# A helical minibinder against peptide deformylase

The surface covered in this study centered on one face of a helix in a chordate peptide deformylase. Threonines and hydrophobic side chains lined that face, with charged residues along its edge and a short helix and loop alongside. An 81-residue minibinder lay across it, using its second and third helices.

Target sequence: MLRSQAALVDPAHITTTEIQTLIRTLVKVMRRMECVGLSAPQVGVPLQVLVMEFTESMYNQNDPSVREVRELAPFSLKVFINPTMRVLDSSIVSFPEGCESISGFSAVVPRYQAVAIAGINENGENTSWQARGWPARIIQHEMDHLQGHLYIDKMDSRSFVNTRWMELNE

Starting binder: MARQRSLQEQAEDRLLAILDRYEKYLDGVQREKLRELVREIIDDLREVEDEMDPEEFVRLVKFFAKIFLGLIRMLLRRRRR

This is the structural model for those sequences.
């Protein structure tokens, strides 16, 4: 169920073919759909695995004013398994979120200005990353998916979701 | 005499059947991206088949099918607008 918290990955299993294939597949889906992040729950796998990437090419496709206002910053592929997050700057900024190739939908969402994420990378090594602005927003977006939160739920989606839930479960 | 389809061929059939079921709701760009993804998944399955027994392979195929169906469902939200 996409609204459930995702399960931890056993660290001893990170190097198994199944988990490595999951990671590669998430990266392929993210890149093929031109998204900047993807978590395993979004594709129906309830495990705490997320991937993120914002390339120089993607950065360069944005107007300079957007780069500045939204604090865009390119970063290489990040893989986080069993991540935890803490707030570094609790100031709130609000910008659109979503991957239009996948959802065709975006919503304005308030997020903290800066966060730190820690977890295990694709090689089974502990890793951490402190980010602000656009990268911090991506981190928070993907962490919500691991906790079963959907960004569309912050709009007027509760009554809409309940109606669809009843139809799908009948 | 007809041969039984291999596990690899069954995997391909399963993934393509999912796409065929939903293709009328997808635009041409979405369909092409999903076909390429299926091809990439099948290539990945071929590369790991020798590393696992048949039961593990079937579970991995079901795992990919679940991912693929999840992605299609996300894309279909766009159609309702």
């Amino acid at each position: 169920m996409l609204r459930s918290q995702a399960a931890l990955v056993d660290p001893a299993h990170i190097t198994t073919t199944e988990i490595q294939t999951l990671i590669r597949t998430l990266v392929k889906v993210m890149r093929r759909m031109e998204c900047v992040g993807l978590s395993a729950p979004q594709v129906g796998v309830p495990l705490q695995v997320l991937v993120m990437e914002f390339t120089e090419s993607m950065y360069n496709q944005n107007d300079p004013s957007v780069r500045e206002v939204r604090e865009l910053a390119p970063f290489s592929l990040k893989v986080f398994i069993n991540p935890t997050m803490r707030v570094l700057d609790s100031s709130i900024v609000s910008f659109p979120e979503g991957c239009e190739s996948i959802s065709g939908f975006s919503a304005v969402v308030p997020r903290y200005q800066a966060v730190a994420i820690a977890g295990i990378n694709e090689n089974g090594e502990n890793t951490s990353w402190q980010a602000r602005g656009w990268p911090a927003r991506i981190i928070q977006h993907e962490m919500d998916h691991l906790q079963g939160h959907l960004y569309i739920d912050k709009m007027d989606s509760r009554s809409f979701v309940n109606t669809r839930w009843m139809e799908l479960n009948e | 005499m007809a041969r039984q389809r291999s596990l690899q061929e069954q995997a391909e059939d399963r993934l393509l059947a999912i796409l065929d079921r939903y293709e009328k709701y997808l635009d041409g760009v979405q369909r092409e991206k999903l076909r390429e993804l299926v091809r990439e998944i099948i290539d990945d399955l071929r590369e790991v088949e020798d590393e696992m027994d048949p039961e593990e392979f079937v579970r991995l195929v079901k795992f990919f099918a679940k991912i693929f169906l999840g992605l299609i469902r996300m894309l279909l939200r766009r159609r309702r607008r």

All structures and binding outcomes here were computed, and none was measured.

At the start, the binder's helix 2 ran past the target's K28, V29, R32 and M33, with binder residues E40 and D44 forming salt bridges to R32 and K28, respectively. Helix 3 laid hydrophobic side chains against the target's T21, L22, T25, V29, V43 and V45. Each variant was built from the working design, the best binder up to that point, and compared with it.

## 1. L75→V

L75→V, late in helix 3, left predicted affinity essentially unchanged. Leucine had grazed the target's S101, whereas valine lightly brushed M33 and I102 in a shifted pose. Neither side chain was firmly engaged, and leucine stayed.

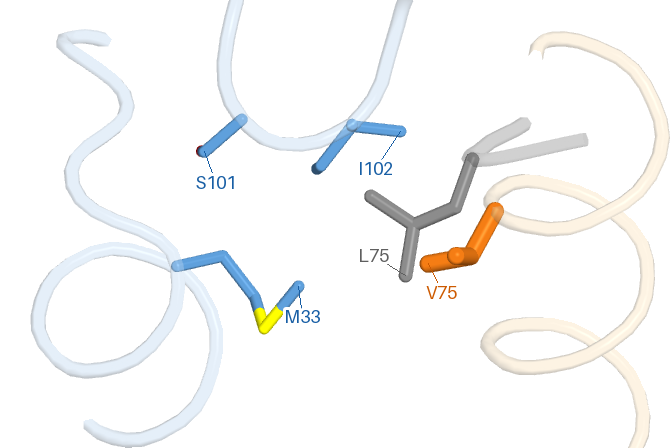
L75→V near target residues M33, S101 and I102, with the old side chain in gray, the new one in orange and the target's residues in blue. These views use one predicted model apiece and draw its polar contacts as dashes; only those that persist from model to model count as bonds in the text.

## 2. L37→I

With L37→I in helix 2, predicted affinity rose. Leucine had rested against the target's K28 and V29, while isoleucine met V29 and R32. Branching closer to the backbone may have fitted this patch more snugly at the same volume. The variant became the working design.

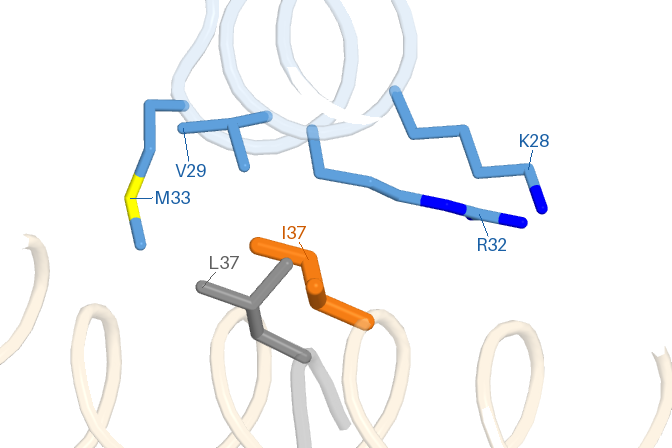
L37→I with target residues K28, V29, R32 and M33.

## 3. I67→W

I67→W, in the middle of helix 3, gave a far poorer predicted binder. Isoleucine had nestled against the target's V43 and V45, but the tryptophan variant could not be placed reliably on the target. The indole was probably too large for the space, and isoleucine was retained.

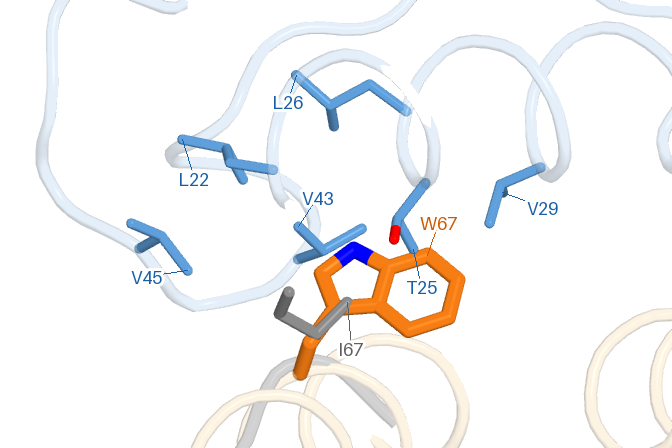
I67→W, overlaid on the earlier design's pose, with target residues L22, T25, L26, V29, V43 and V45.

## 4. E40→D and F63→L

Combining E40→D in helix 2 with F63→L in helix 3 produced a better predicted binder. The shorter aspartate kept the salt bridge to the target's R32 but gave up the contact with K28. Phenylalanine had touched the target's E18, L22 and V45, while leucine lay against E18 and T21. The binder's K33 also left R32.

Smaller side chains may have let the helices sit closer, although neither substitution could be credited alone. Both were carried forward.

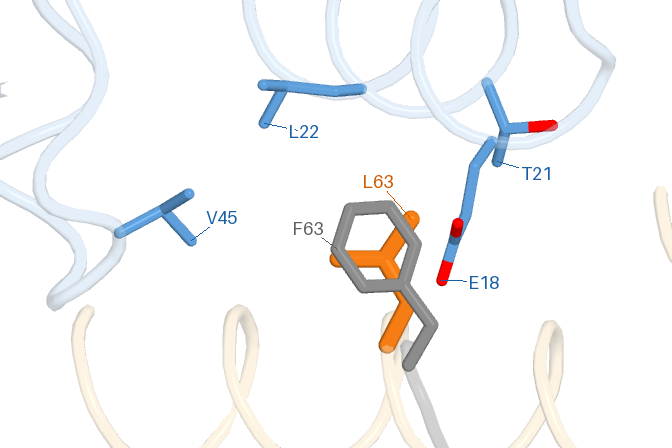
F63→L with target residues E18, T21, L22 and V45.

## 5. V48→Q

Predicted affinity rose with V48→Q, toward the end of helix 2. Valine had no lasting target contact in the working design, whereas the longer, polar glutamine just reached the target's T17, T21 and R24. The pose shifted: binder L60 gained T17 and E18, binder L63 gained L22, and binder M74 lost Q42. This repositioning may have mattered more than the glutamine's own light contacts. Q48 joined the working design.

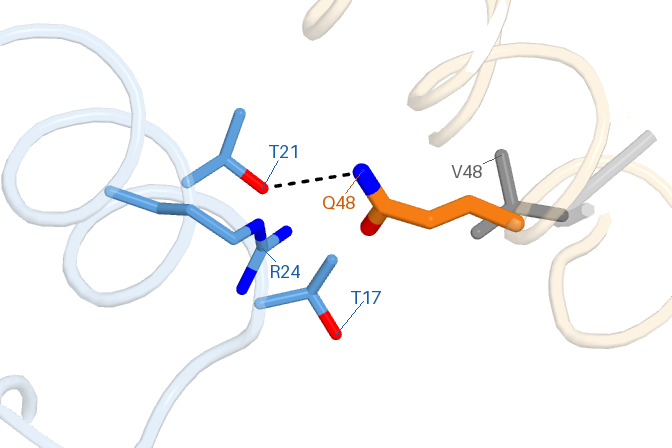
V48→Q with target residues T17, T21 and R24.

## 6. K66→R

K66→R in helix 3 made no appreciable difference to predicted affinity. Both long, basic side chains leaned on the target's V45, so the exchange offered little new chemistry. Binder L60 lost its contact with E18, and lysine was kept.

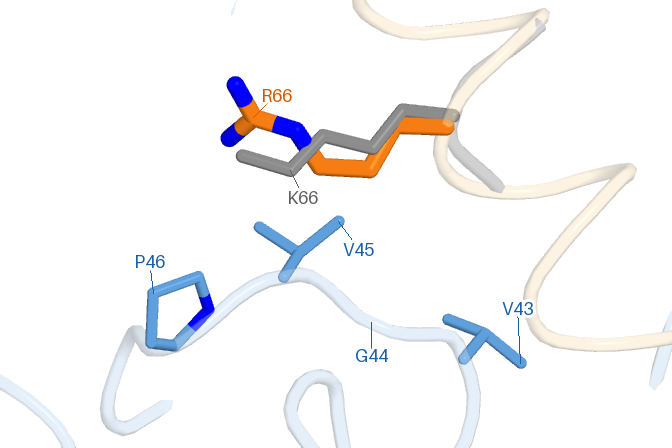
K66→R with target residues V43, G44, V45 and P46.

## 7. I37→M and R81→N

The variant carrying I37→M in helix 2 and R81→N at the C-terminus was a poorer predicted binder. Isoleucine had by now covered the target's V29, R32 and M33, while methionine traded M33 for K28. At the tail, a faint contact with the target's E170 gave way to one with F105. Binder L60 lost E18, and binder L75 lost M33.

Weaker coverage of the hydrophobic M33 was a plausible cause, but the two substitutions were not separated. Neither was kept.

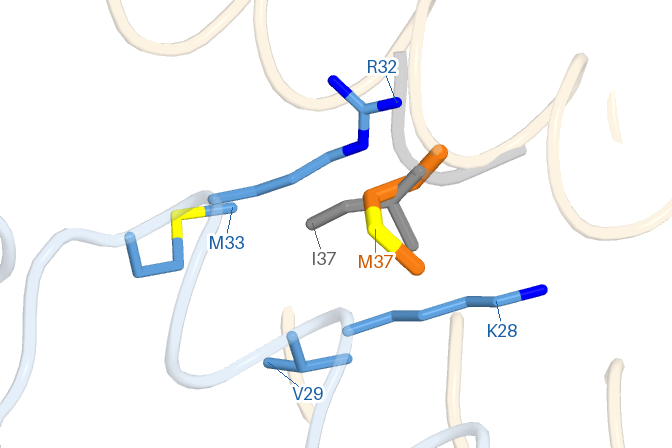
I37→M with target residues K28, V29, R32 and M33.

## 8. L71→V

L71→V in helix 3 raised predicted affinity. Both side chains sat against the target's V29, and the contact changes lay elsewhere. Binder M74 reached the target's strand residue L38, binder L63 exchanged L22 for E18, and binder L60 left E18. The shorter valine may have let the helix settle differently while still covering V29. It was carried forward.

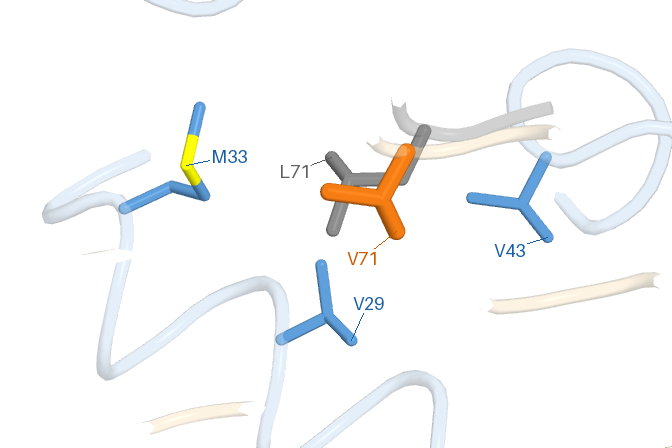
L71→V with target residues V29, M33 and V43.

## 9. K66→R

Tried on the updated working design, K66→R again left predicted affinity about level. Lysine only skimmed the target from V43 to P46, whereas arginine lay against G44 and V45 and hydrogen-bonded to the G44 backbone. At this apparently exposed edge, the bond may merely have replaced one with water. Lysine remained.

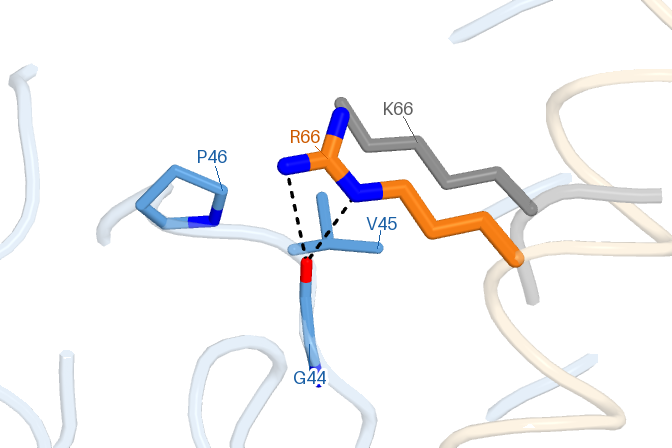
K66→R with target residues G44, V45 and P46.

## 10. K66→T and I67→L

Predicted affinity fell when K66→T and I67→L were made together in helix 3. Threonine brushed much the same target segment as lysine, apart from P46. Leucine kept isoleucine's contacts with the target's T25 and V43 and added L22 and V45.

The wider contact did not explain the decline. Leucine's shape or threonine's low helix propensity could have been responsible, and both substitutions were dropped.

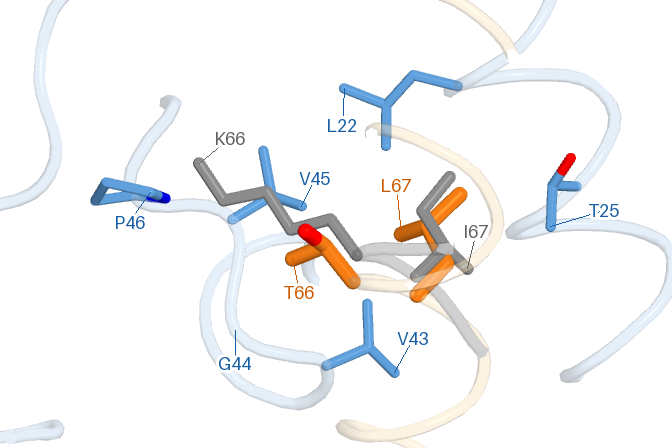
K66→T and I67→L with target residues L22, T25, V43, G44, V45 and P46.

## 11. E36→A

E36→A in helix 2 gave an equally good predicted binder, or nearly so. Alanine still touched the target's R32 but could not form glutamate's salt bridge, perhaps a dispensable one because binder D40 also paired with that arginine. Binder E56 gained a hydrogen bond to the target's T17, while Q48 lost one it had been making to T21. The working design kept E36.

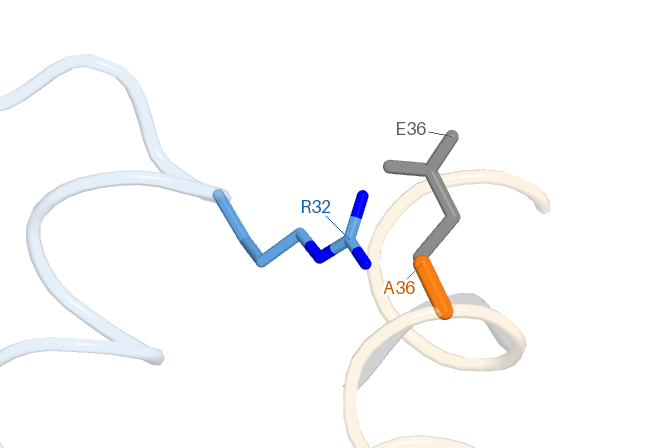
E36→A with target residue R32.

## 12. R78→A

Predicted affinity held steady with R78→A, near the end of helix 3. Arginine had only grazed the target's M33, and alanine made no consistent contact, while binder M74 picked up Q42. The position seemed peripheral, and the substitution was not adopted.

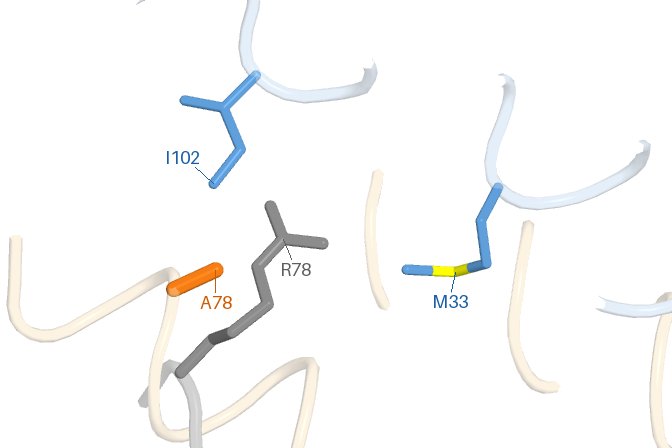
R78→A with target residues M33 and I102.

## 13. I37→W

I37→W in helix 2 caused a steep fall in predicted affinity. Tryptophan kept the target's V29 and R32 but lost M33. Binder K33 also lost M33, and binder E36 parted from R32, salt bridge included, although L63 gained the target's L22. The bulky ring probably pushed this part of helix 2 away from the target. Isoleucine stayed.

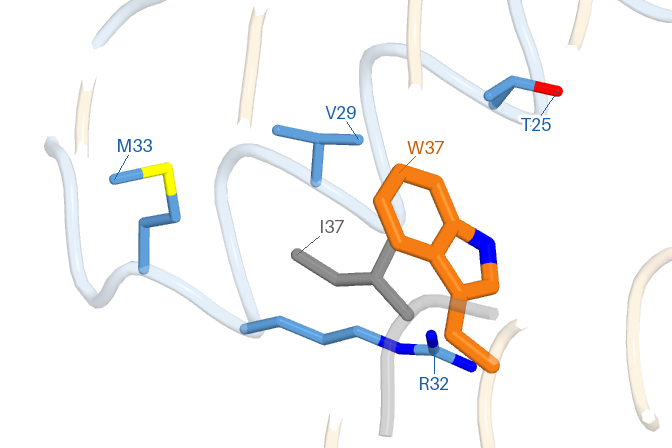
I37→W with target residues T25, V29, R32 and M33.

## 14. L60→Q

L60→Q, early in helix 3, had little effect on predicted affinity. Leucine had rested on the target's T21, and glutamine hydrogen-bonded to it while also touching T17. However, binder Q48 lost its own bond to T21, so one partner may simply have replaced another. Binder V71 gained the target's V43, and D40 lost K28. Leucine was retained.

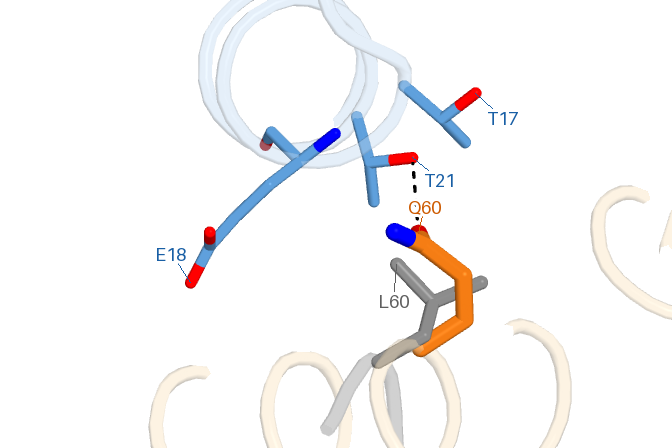
L60→Q with target residues T17, E18 and T21.

## 15. K66→Q

With K66→Q in helix 3, predicted affinity stayed about where it was. In place of lysine's glancing contacts, glutamine met the target's G44 and V45 and bonded to the G44 backbone, as arginine had. Binder E56, I67 and V71 gained contacts with T17, L22 and V43, respectively, while Q48 lost its bond to T21. Neither a positive charge nor the backbone bond appeared decisive here, and the working design was unchanged.

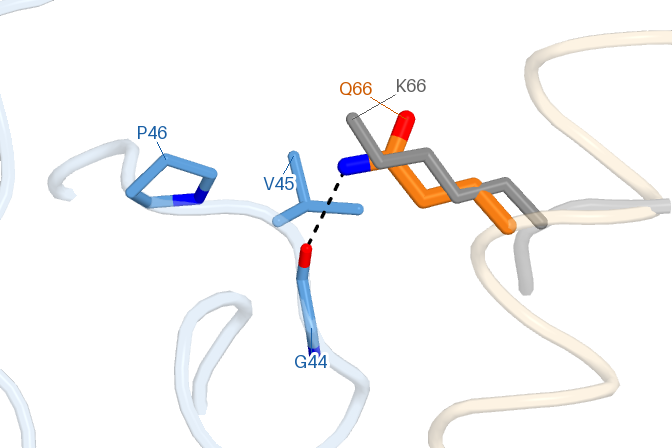
K66→Q with target residues G44, V45 and P46.

## 16. F64→H and F68→L

F64→H and F68→L, both in helix 3, together yielded a comparable predicted binder. Histidine covered the target's T21 and T25 as phenylalanine had, suggesting that these threonines could accept a more polar ring. Position 68 had no persistent target contact with either side chain. Nearby contacts were reshuffled, including the loss of binder Q48's bond to T21, and the pair was not adopted.

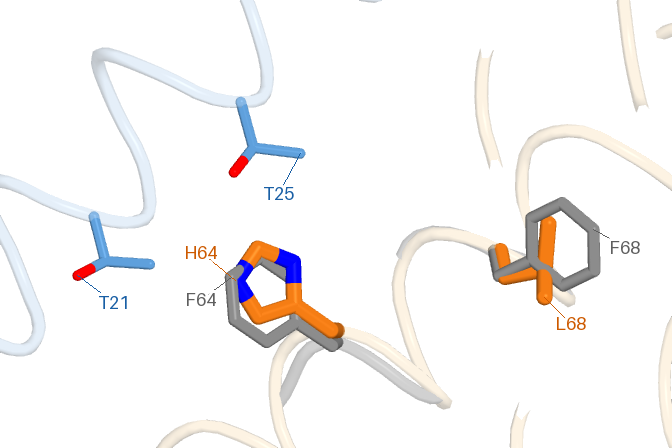
F64→H and F68→L with target residues T21 and T25.

## What the target wanted

The best design was variant 8, which combined L37→I, E40→D, V48→Q, F63→L and L71→V. It was a far better predicted binder than the starting design, with a confidently modelled interface.

Final binder: MARQRSLQEQAEDRLLAILDRYEKYLDGVQREKLREIVRDIIDDLREQEDEMDPEEFVRLVKLFAKIFLGVIRMLLRRRRR

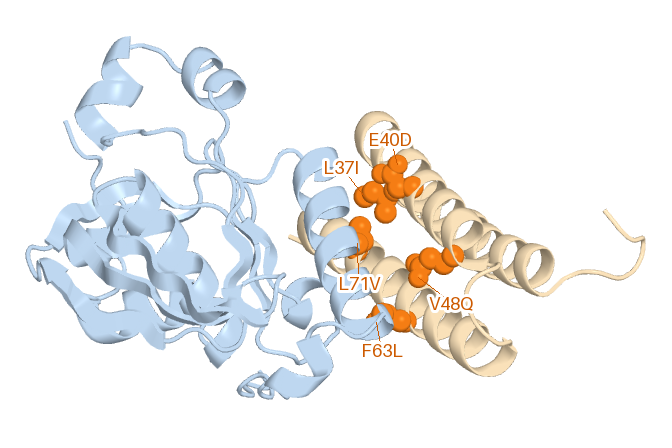
The final complex, with the target in pale blue, the binder in pale orange and side chains that differ from the start as orange spheres.

The predictions favored compact, branched hydrophobic residues at the center: binder I37 over the target's V29, R32 and M33, I67 against T25 and V43, and V71 on V29. A ring at binder position 64 covered T21 and T25, while M74 and L75 extended the hydrophobic contact to the target's L38 and M33.

Along the edge, the favored design offered acidic side chains to basic ones, with binder D40 paired to R32 and D44 to R24 and K28. D44 was never varied, and D40 was favored only jointly with L63, which lay against the target's E18 and T21. A polar glutamine at binder position 48, within reach of T21, was preferred to valine.

Binder positions 36, 60, 66 and 78 tolerated single substitutions, and extra hydrogen bonds from 60 or 66 brought no predicted gain. The predictions argued most strongly against tryptophan at 37 or 67, and also disfavored the pairs M37 with N81 and T66 with L67.